# Mutating a minibinder against a nucleoside deaminase

A methionine lies among the glutamates of a helix in the target, a nucleoside deaminase from Thermoplasmata. Nearby strand residues and a second helix complete the site. Every effect on binding described here, like every structure, is computed rather than measured.

Target: MADDRELLEMAVQEALDGIRAGDGGPFGCVIAKDGVIIAKGHNRVLIDKDPTAHGEVVAIRRACDALGTIDLSDCTLYTSAEPCPMCRAAICWAKIGKVFYAASMKDVDELLGFKDLTMAESLVRGEDIVASEQMDVDGKLLPLQEYKSMQGTIY

Starting 93-residue minibinder: QGLTEEAARYRIELPSPVDVNLFQLRKRGSTPEVEALARESRAIERDLLDFGRDYRRARRAGRLDEAAAARRLRELRRRFQRLLRRLEAEARR

Predicted complex (target, then binder):
Amino acid sequence: MADDRELLEMAVQEALDGIRAGDGGPFGCVIAKDGVIIAKGHNRVLIDKDPTAHGEVVAIRRACDALGTIDLSDCTLYTSAEPCPMCRAAICWAKIGKVFYAASMKDVDELLGFKDLTMAESLVRGEDIVASEQMDVDGKLLPLQEYKSMQGTIY
Amino acid sequence: QGLTEEAARYRIELPSPVDVNLFQLRKRGSTPEVEALARESRAIERDLLDFGRDYRRARRAGRLDEAAAARRLRELRRRFQRLLRRLEAEARR
Repeated sequence: MADDRELLEMAVQEALDGIRAGDGGPFGCVIAKDGVIIAKGHNRVLIDKDPTAHGEVVAIRRACDALGTIDLSDCTLYTSAEPCPMCRAAICWAKIGKVFYAASMKDVDELLGFKDLTMAESLVRGEDIVASEQMDVDGKLLPLQEYKSMQGTIY
Repeated sequence: QGLTEEAARYRIELPSPVDVNLFQLRKRGSTPEVEALARESRAIERDLLDFGRDYRRARRAGRLDEAAAARRLRELRRRFQRLLRRLEAEARR
């Protein structure tokens, strides 16, 4: 079994393996439960042509698939770099109980110029990065009402 | 229970000790032999992920060949177990 420091170092190694394979940016992630690795992943944005395929998202999907659940509350997530706002939301939706990260957003920005920090600051201030408009269309509540009537799972 | 018994066991129990052993070997120094074992580990992991995807697709389509799926999963298990023994042997050097 591996301890928290070892698991975080393995997330860093996952990032190295990912860039050496040419899969995407230098970001790796390990998800473990009680020191046992459940899943690992690294950035696959470039190879999968998927702007959401961050290491954390890839690892979360794999962990949920391996465990057969959407609930990772018994798991700890180890990531090579501080999660961006998208990944923080994904971690919350997965109910992950603890996160360790190595490099900060500042480290990433200073070395590489990825703009995660600027994005995070804008979202915290409630700034509209992409214009959004509600339209009051007929039937806007129908899917919600039908899900309720079929006793749809709330997660 | 959130896990299918056999497939979930192989997806967690076999790769985890391989990953830990490989990490420890790399800490001692990344040699060509260690990196070849790392590449094999990634190949087997890729095949296991493909198996899961193929299995679910076949099941949803009503085309699942249970015997063929079981054989494929046993081959993946054997490959992981062989790799783990090679990693353990390398660690003893």

Each variant is compared with its parent, the best design so far.

## R11W+V20P+R42N

On binder helix 1, Arg11 contacts target Asp65 and Ala66, while Val20 grazes target Met10 and Ile37. On helix 2, Arg42 pairs with target Asp17. Might this variant be expected to bind more poorly?

Yes, poorer binding is expected. No reliable pose emerges, perhaps because two salt bridges are removed and proline disrupts helices.

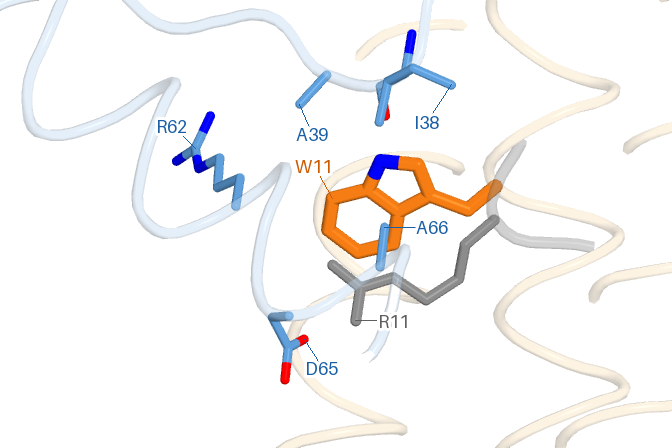
R11W overlaid on the parent's pose, with the old side chain gray, the new orange, and target residues including Asp65 and Ala66 blue. Each close-up shows one of several predicted models, with close polar atoms joined by dashes; the text follows the consensus of the predictions, so the two can differ.

## S16L+E45K

Binder Ser16 hydrogen-bonds to the backbone of target Ile37, and Glu45 pairs with target Lys40. Is this variant predicted to bind less well?

Yes, less well, and its placement is uncertain. Leucine lacks serine's hydroxyl, and the new lysine may repel Lys40.

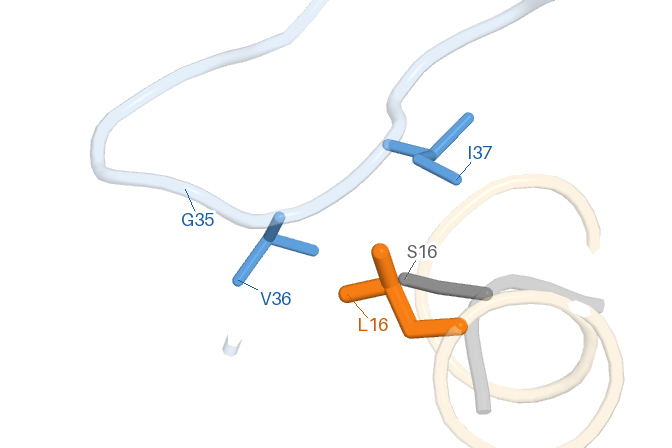
S16L overlaid on the parent's pose, with target Gly35, Val36 and Ile37.

## R11F+L49R

Binder Arg11 forms a salt bridge with target Asp65, and Leu49 on helix 2 rests against target Arg62. Does this variant gain or lose predicted affinity?

It gains, becoming the parent. Phe11 touches only target Ala66, while Arg49 lies against Arg62 despite their like charges. These contacts do not explain the gain.

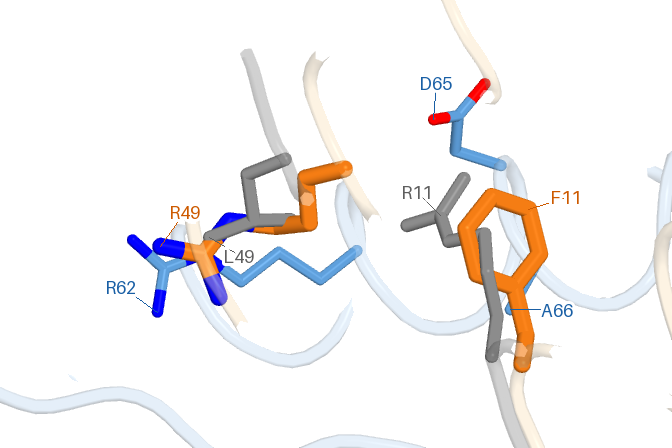
R11F+L49R with target Arg62, Asp65 and Ala66.

## D19N+F23M

On binder helix 1, Asp19 pairs with target Lys40, and Phe23 covers target Glu6, Glu9 and Met10. In which direction do these mutations push modelled binding?

Downward. Asn19 hydrogen-bonds to Lys40 and Met23 misses Glu9. Losing the charge and the ring probably outweighs new contacts from binder Ile12 and Lys27.

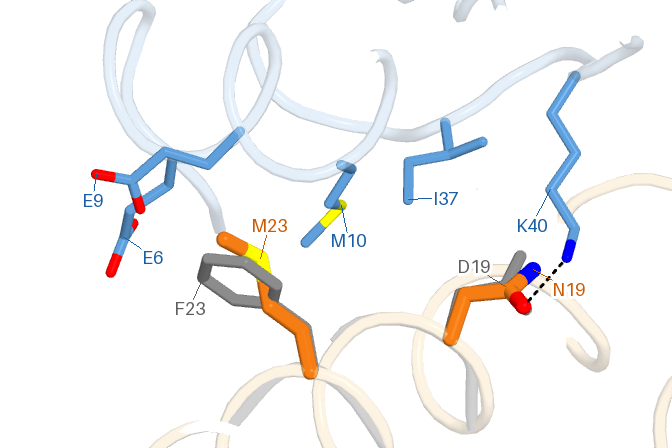
D19N+F23M with target Glu6, Glu9, Met10 and Lys40.

## P15E+V18A+R56K

Binder Pro15 and Val18 make no lasting contact; Arg56 on helix 2 holds target Asp65 by a salt bridge and a backbone hydrogen bond. Might poorer binding be expected?

No; this variant should bind better, and it becomes the parent. Lys56 keeps the bridge. Binder Ser16, Phe23 and Lys27 gain target Val36, Gln13 and Glu9, respectively, though Phe11 leaves target Ala66. Binder Glu35 also escapes the like charge of target Asp17, so a better overall fit may be responsible.

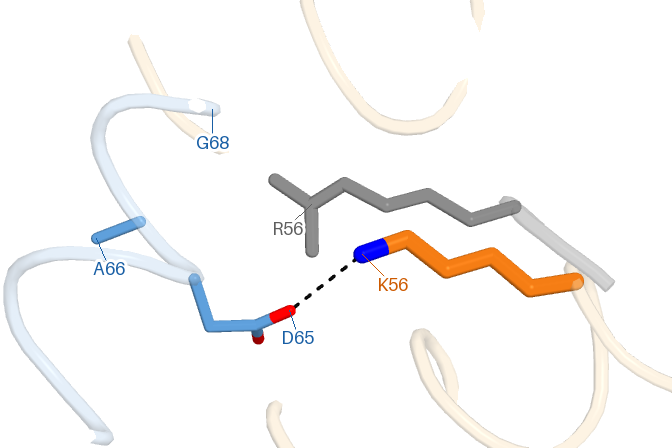
R56K with target Asp65, Ala66 and Gly68.

## S16A+K56M

Binder Ser16 nestles against target Val36 and bonds to the Ile37 backbone; Lys56 pairs with target Asp65. Is this variant predicted to bind less well?

Yes, far less well, with no dependable pose. Both replacements are close in size to the originals, suggesting that the missing hydroxyl, charge or both matter.

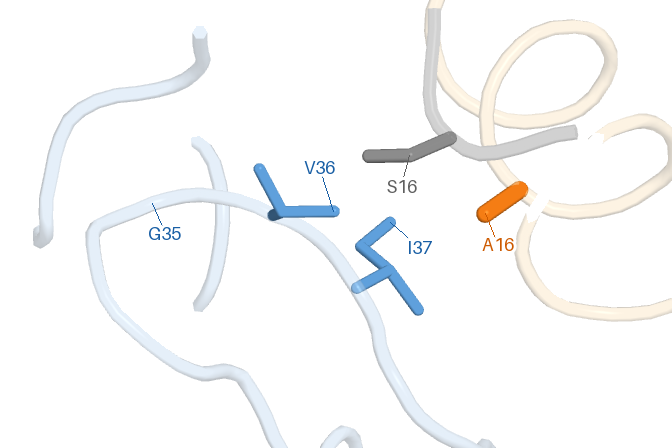
S16A with target Gly35, Val36 and Ile37.

## K27R+R42Q

Binder Lys27 pairs with target Glu9, and Arg42 with target Glu14 and Asp17. Is computed affinity gained or lost?

It is lost. Arg27 keeps its bridge, but Gln42 only brushes Asp17, and binder Phe23 loses target Glu6. Neutral glutamine probably cannot replace a positive charge shared between two acids.

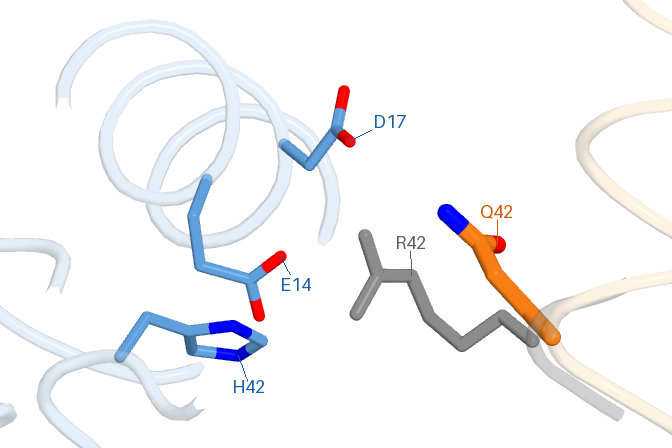
R42Q with target Glu14, Asp17 and His42.

## S16N+R26K+K27R

Along binder helix 1, Ser16 bonds to target Ile37, Arg26 contacts target Gln13 and Asp17, and Lys27 pairs with target Glu9. Which way does predicted binding move?

Steeply downward, leaving no trustworthy pose. The charges are preserved, but asparagine may fit poorly against the strand, or lysine may lack Arg26's reach.

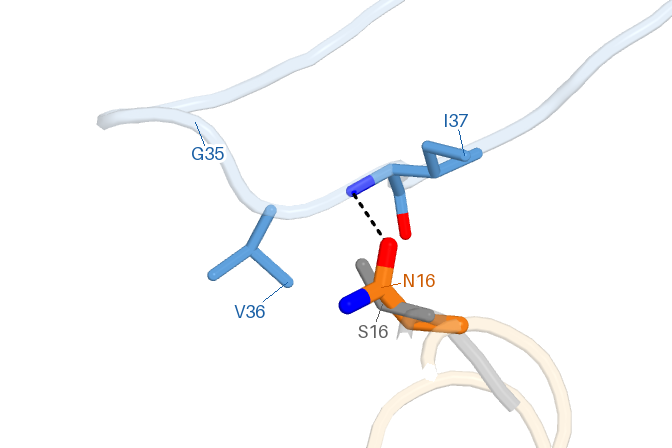
S16N with target Gly35, Val36 and Ile37.

## K27R+R49L

Binder Lys27 bridges to target Glu9, and Arg49 leans on target Arg62. Might this variant be expected to bind more poorly?

Yes, much poorer binding is expected. Leu49 still touches Arg62, but Arg27 switches to target Glu6, and binder Phe23 and Arg26 both lose target Gln13. Helix 1 may have shifted, through either mutation.

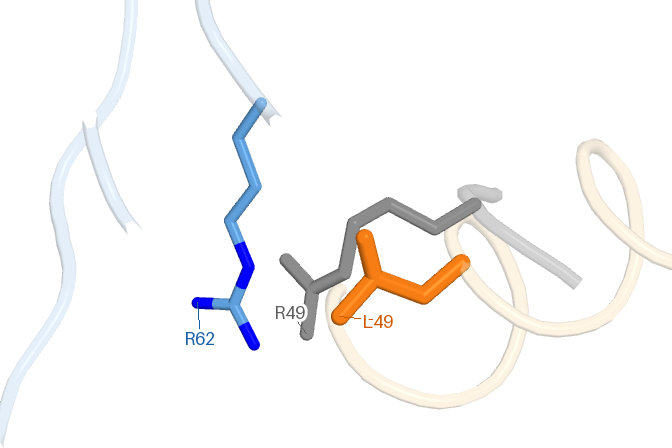
R49L with target Arg62.

## R26E+R42K+R49K

Binder Arg26 and Arg42 share target Asp17, with Arg42 also reaching target Glu14; Arg49 touches target Arg62. Does this variant bind less well in the model?

Yes, far less well. Glu26 and Lys42 hold no steady contact, and Lys49 merely sits near Arg62's like charge. Binder Glu45 and Lys56 lose their bridges too. Repulsion between Glu26 and Asp17, together with the shorter lysines, may loosen the interface.

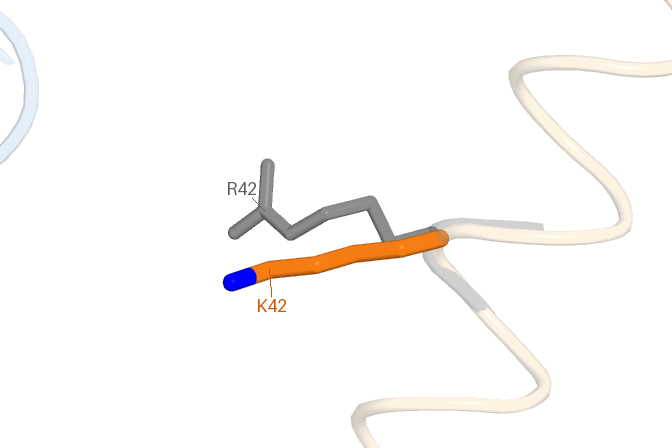
R42K with the parent overlaid on the new pose and no target residue close enough to draw.

## D19E+V20L+K56I

Binder Asp19 pairs with target Lys40, Val20 touches target Met10, and Lys56 pairs with target Asp65. Does this variant gain or lose predicted affinity?

It loses heavily and cannot be placed reliably. Isoleucine cannot form a salt bridge, and the two longer side chains may crowd helix 1 off the target.

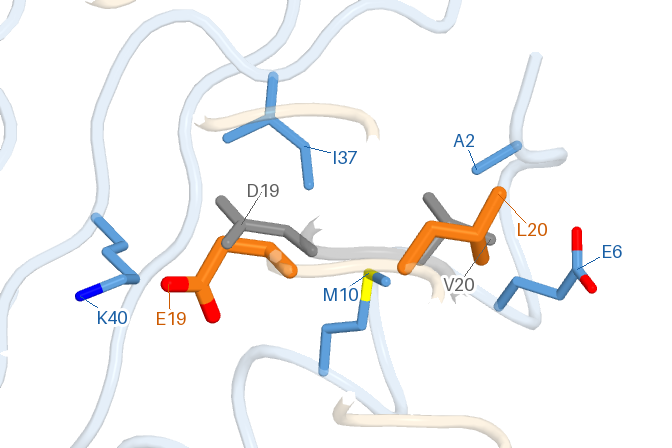
D19E+V20L with target Met10, Ile37 and Lys40.

## S16Y+R49L+E75S

Binder Ser16 lies on target Val36 and Ile37, and Arg49 on target Arg62; Glu75 on helix 3 has no target partner. In which direction is modelled binding pushed?

Sharply downward, with no settled pose. Tyrosine is probably too large for serine's close approach to the backbone, though the other mutations may contribute.

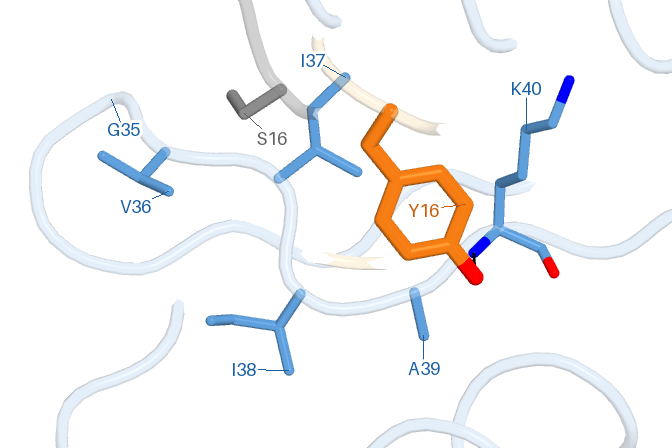
S16Y with target Gly35 through Lys40.

## A8I+R49Y

Binder Ala8 on helix 1 skims target Ala66, and Arg49 contacts target Arg62. Might weaker binding be expected?

Yes, it should be weaker. Ile8 finds no stable contact, while Tyr49 rests on Arg62. Since a like-charge pairing disappears, the contacts offer little explanation.

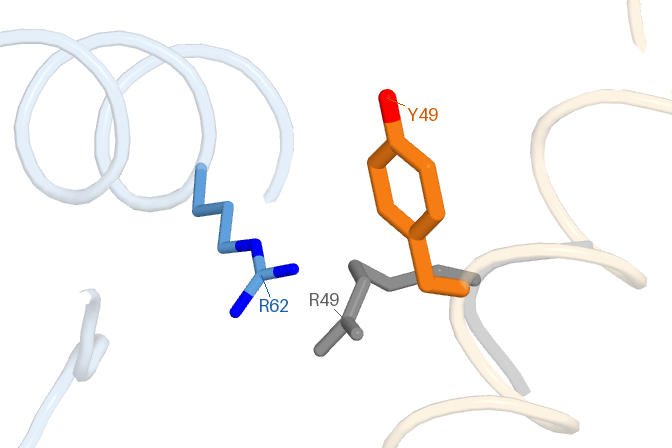
R49Y with target Arg62.

## P17R+L87V

Neither Pro17 on binder helix 1 nor Leu87 on helix 3 steadily touches the target. Is this variant predicted to bind less well?

No, it should bind better, and it becomes the parent. Neither new residue makes contact, but binder Ile12 meets target Ala66, and Arg42 nears the like charge of target Lys40. Removing proline may steady helix 1, although that mutation is not tested alone.

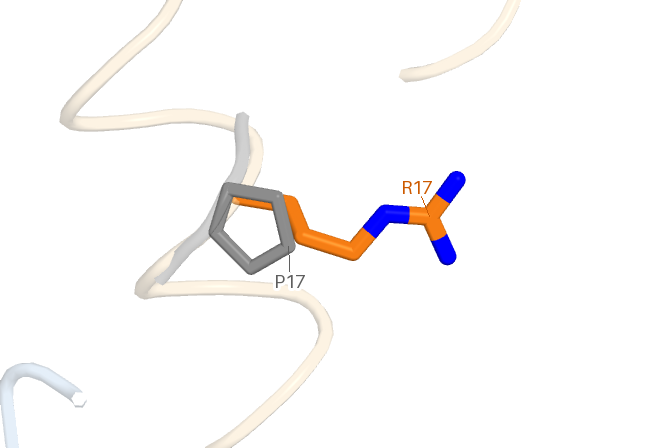
P17R, with no target residue close enough to draw.

## A8S+I44L

Binder Ala8 grazes target Ala66, while Ile44 on helix 2 has no regular target contact. Is computed affinity gained or lost?

Much is lost. Ser8 hydrogen-bonds to the Ala66 backbone, and binder Phe11 and Glu15 gain contacts, but Ser16 and Asp19 sit less snugly on target Ile37 and Lys40. Helix 1 may be trading its central grip for contacts near its start.

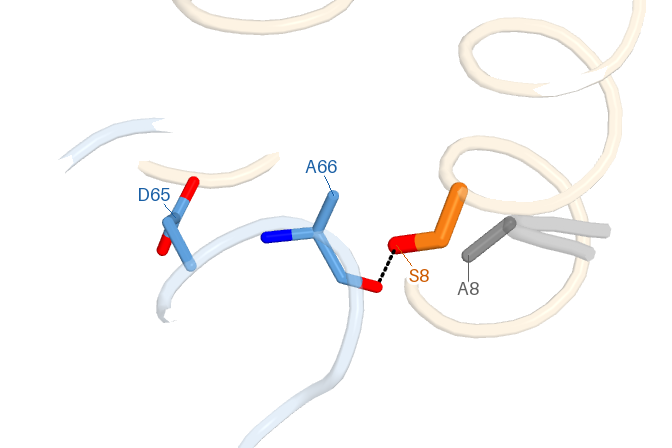
A8S with target Asp65 and Ala66.

## R26E+R42M+K56E

Binder Arg26, Arg42 and Lys56 supply the salt bridges to target Glu14, Asp17 and Asp65. Which way do these mutations push predicted binding?

Far downward. Glu26 only brushes target Gln13, and Met42 and Glu56 have no steady partners. The target's acids probably repel the new glutamates.

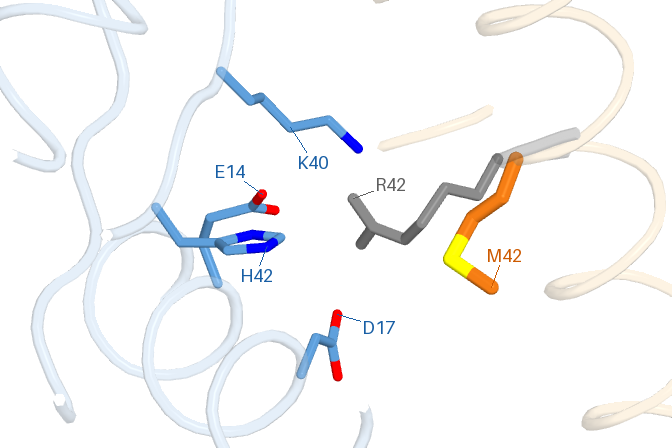
R42M with target Glu14, Asp17, Lys40 and His42.

## A8S+L14P+N21I

On binder helix 1, Ala8 lightly touches target Ala66, while Leu14 and Asn21 make no lasting contact. Might this variant be expected to bind more poorly?

No; it should bind better, and it is carried forward. Ser8 again bonds to the Ala66 backbone. Binder Ile12 loses Ala66, but Ser16 and Asp19 keep their contacts, which may let the new bond pay off. Pro14 and Ile21 stay off the target, and the contacts do not explain why this helix tolerates the proline.

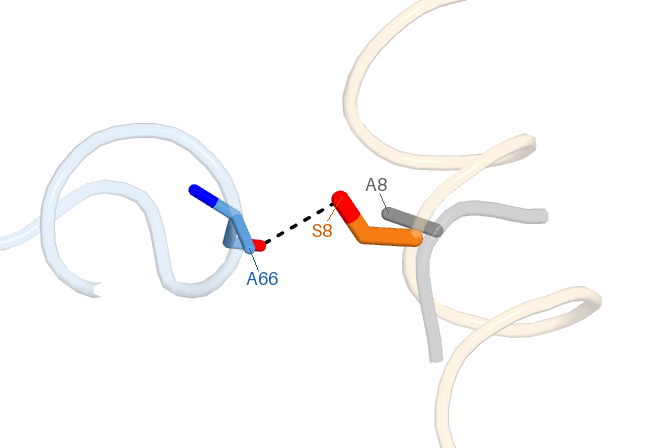
A8S with target Ala66.

## F23L+K56I

Binder Phe23 spans target Glu6, Glu9, Met10 and Gln13, and Lys56 pairs with target Asp65. Is this variant predicted to bind less well?

Yes, far less well. Leu23 reaches only Glu6 and Met10, and Ile56 loses Asp65. Binder Val20 also leaves Met10, and Arg42 loses target Glu14. The smaller side chain and the missing charge may both contribute.

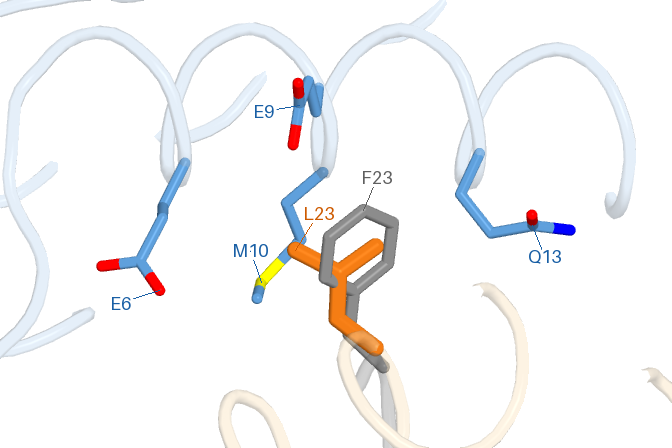
F23L with target Glu6, Glu9, Met10 and Gln13.

## What this target wants from a binder

The best design carries A8S+R11F+L14P+P15E+P17R+V18A+N21I+L49R+R56K+L87V. It is predicted to bind far better than the starting design, with a confidently modelled interface.

Final design: QGLTEEASRYFIEPESRADVILFQLRKRGSTPEVEALARESRAIERDLRDFGRDYKRARRAGRLDEAAAARRLRELRRRFQRLLRRVEAEARR

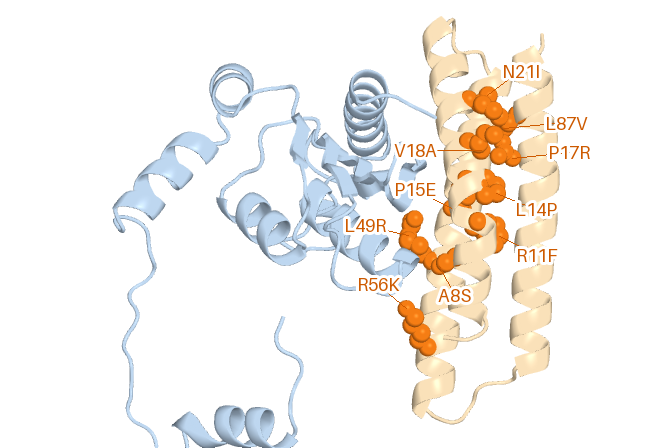
The final complex, with the target pale blue, the binder pale orange and side chains that differ from the start as orange spheres.

Because the mutations come in groups, individual preferences are inferred. On binder helix 1, the predictions favor a small hydroxyl, Ser16, against the backbone of target Ile37, a short acid, Asp19, beside target Lys40, and an aromatic ring, Phe23, over target Met10 and its neighbors. Ser8 adds a bond to target Ala66, but its value seems to depend on the accompanying mutations.

They also favor complementary charges: binder Arg26 and Arg42 at target Asp17, Lys27 at target Glu9, Lys56 at target Asp65, and Glu45 at target Lys40. Binder Arg49 beside target Arg62 is an unexplained exception. Positions without target contacts can matter too.

The predictions argue against replacing binder Ser16, swapping Phe23 for a smaller nonaromatic residue, and neutralizing or reversing the positive charges that face the target's acids.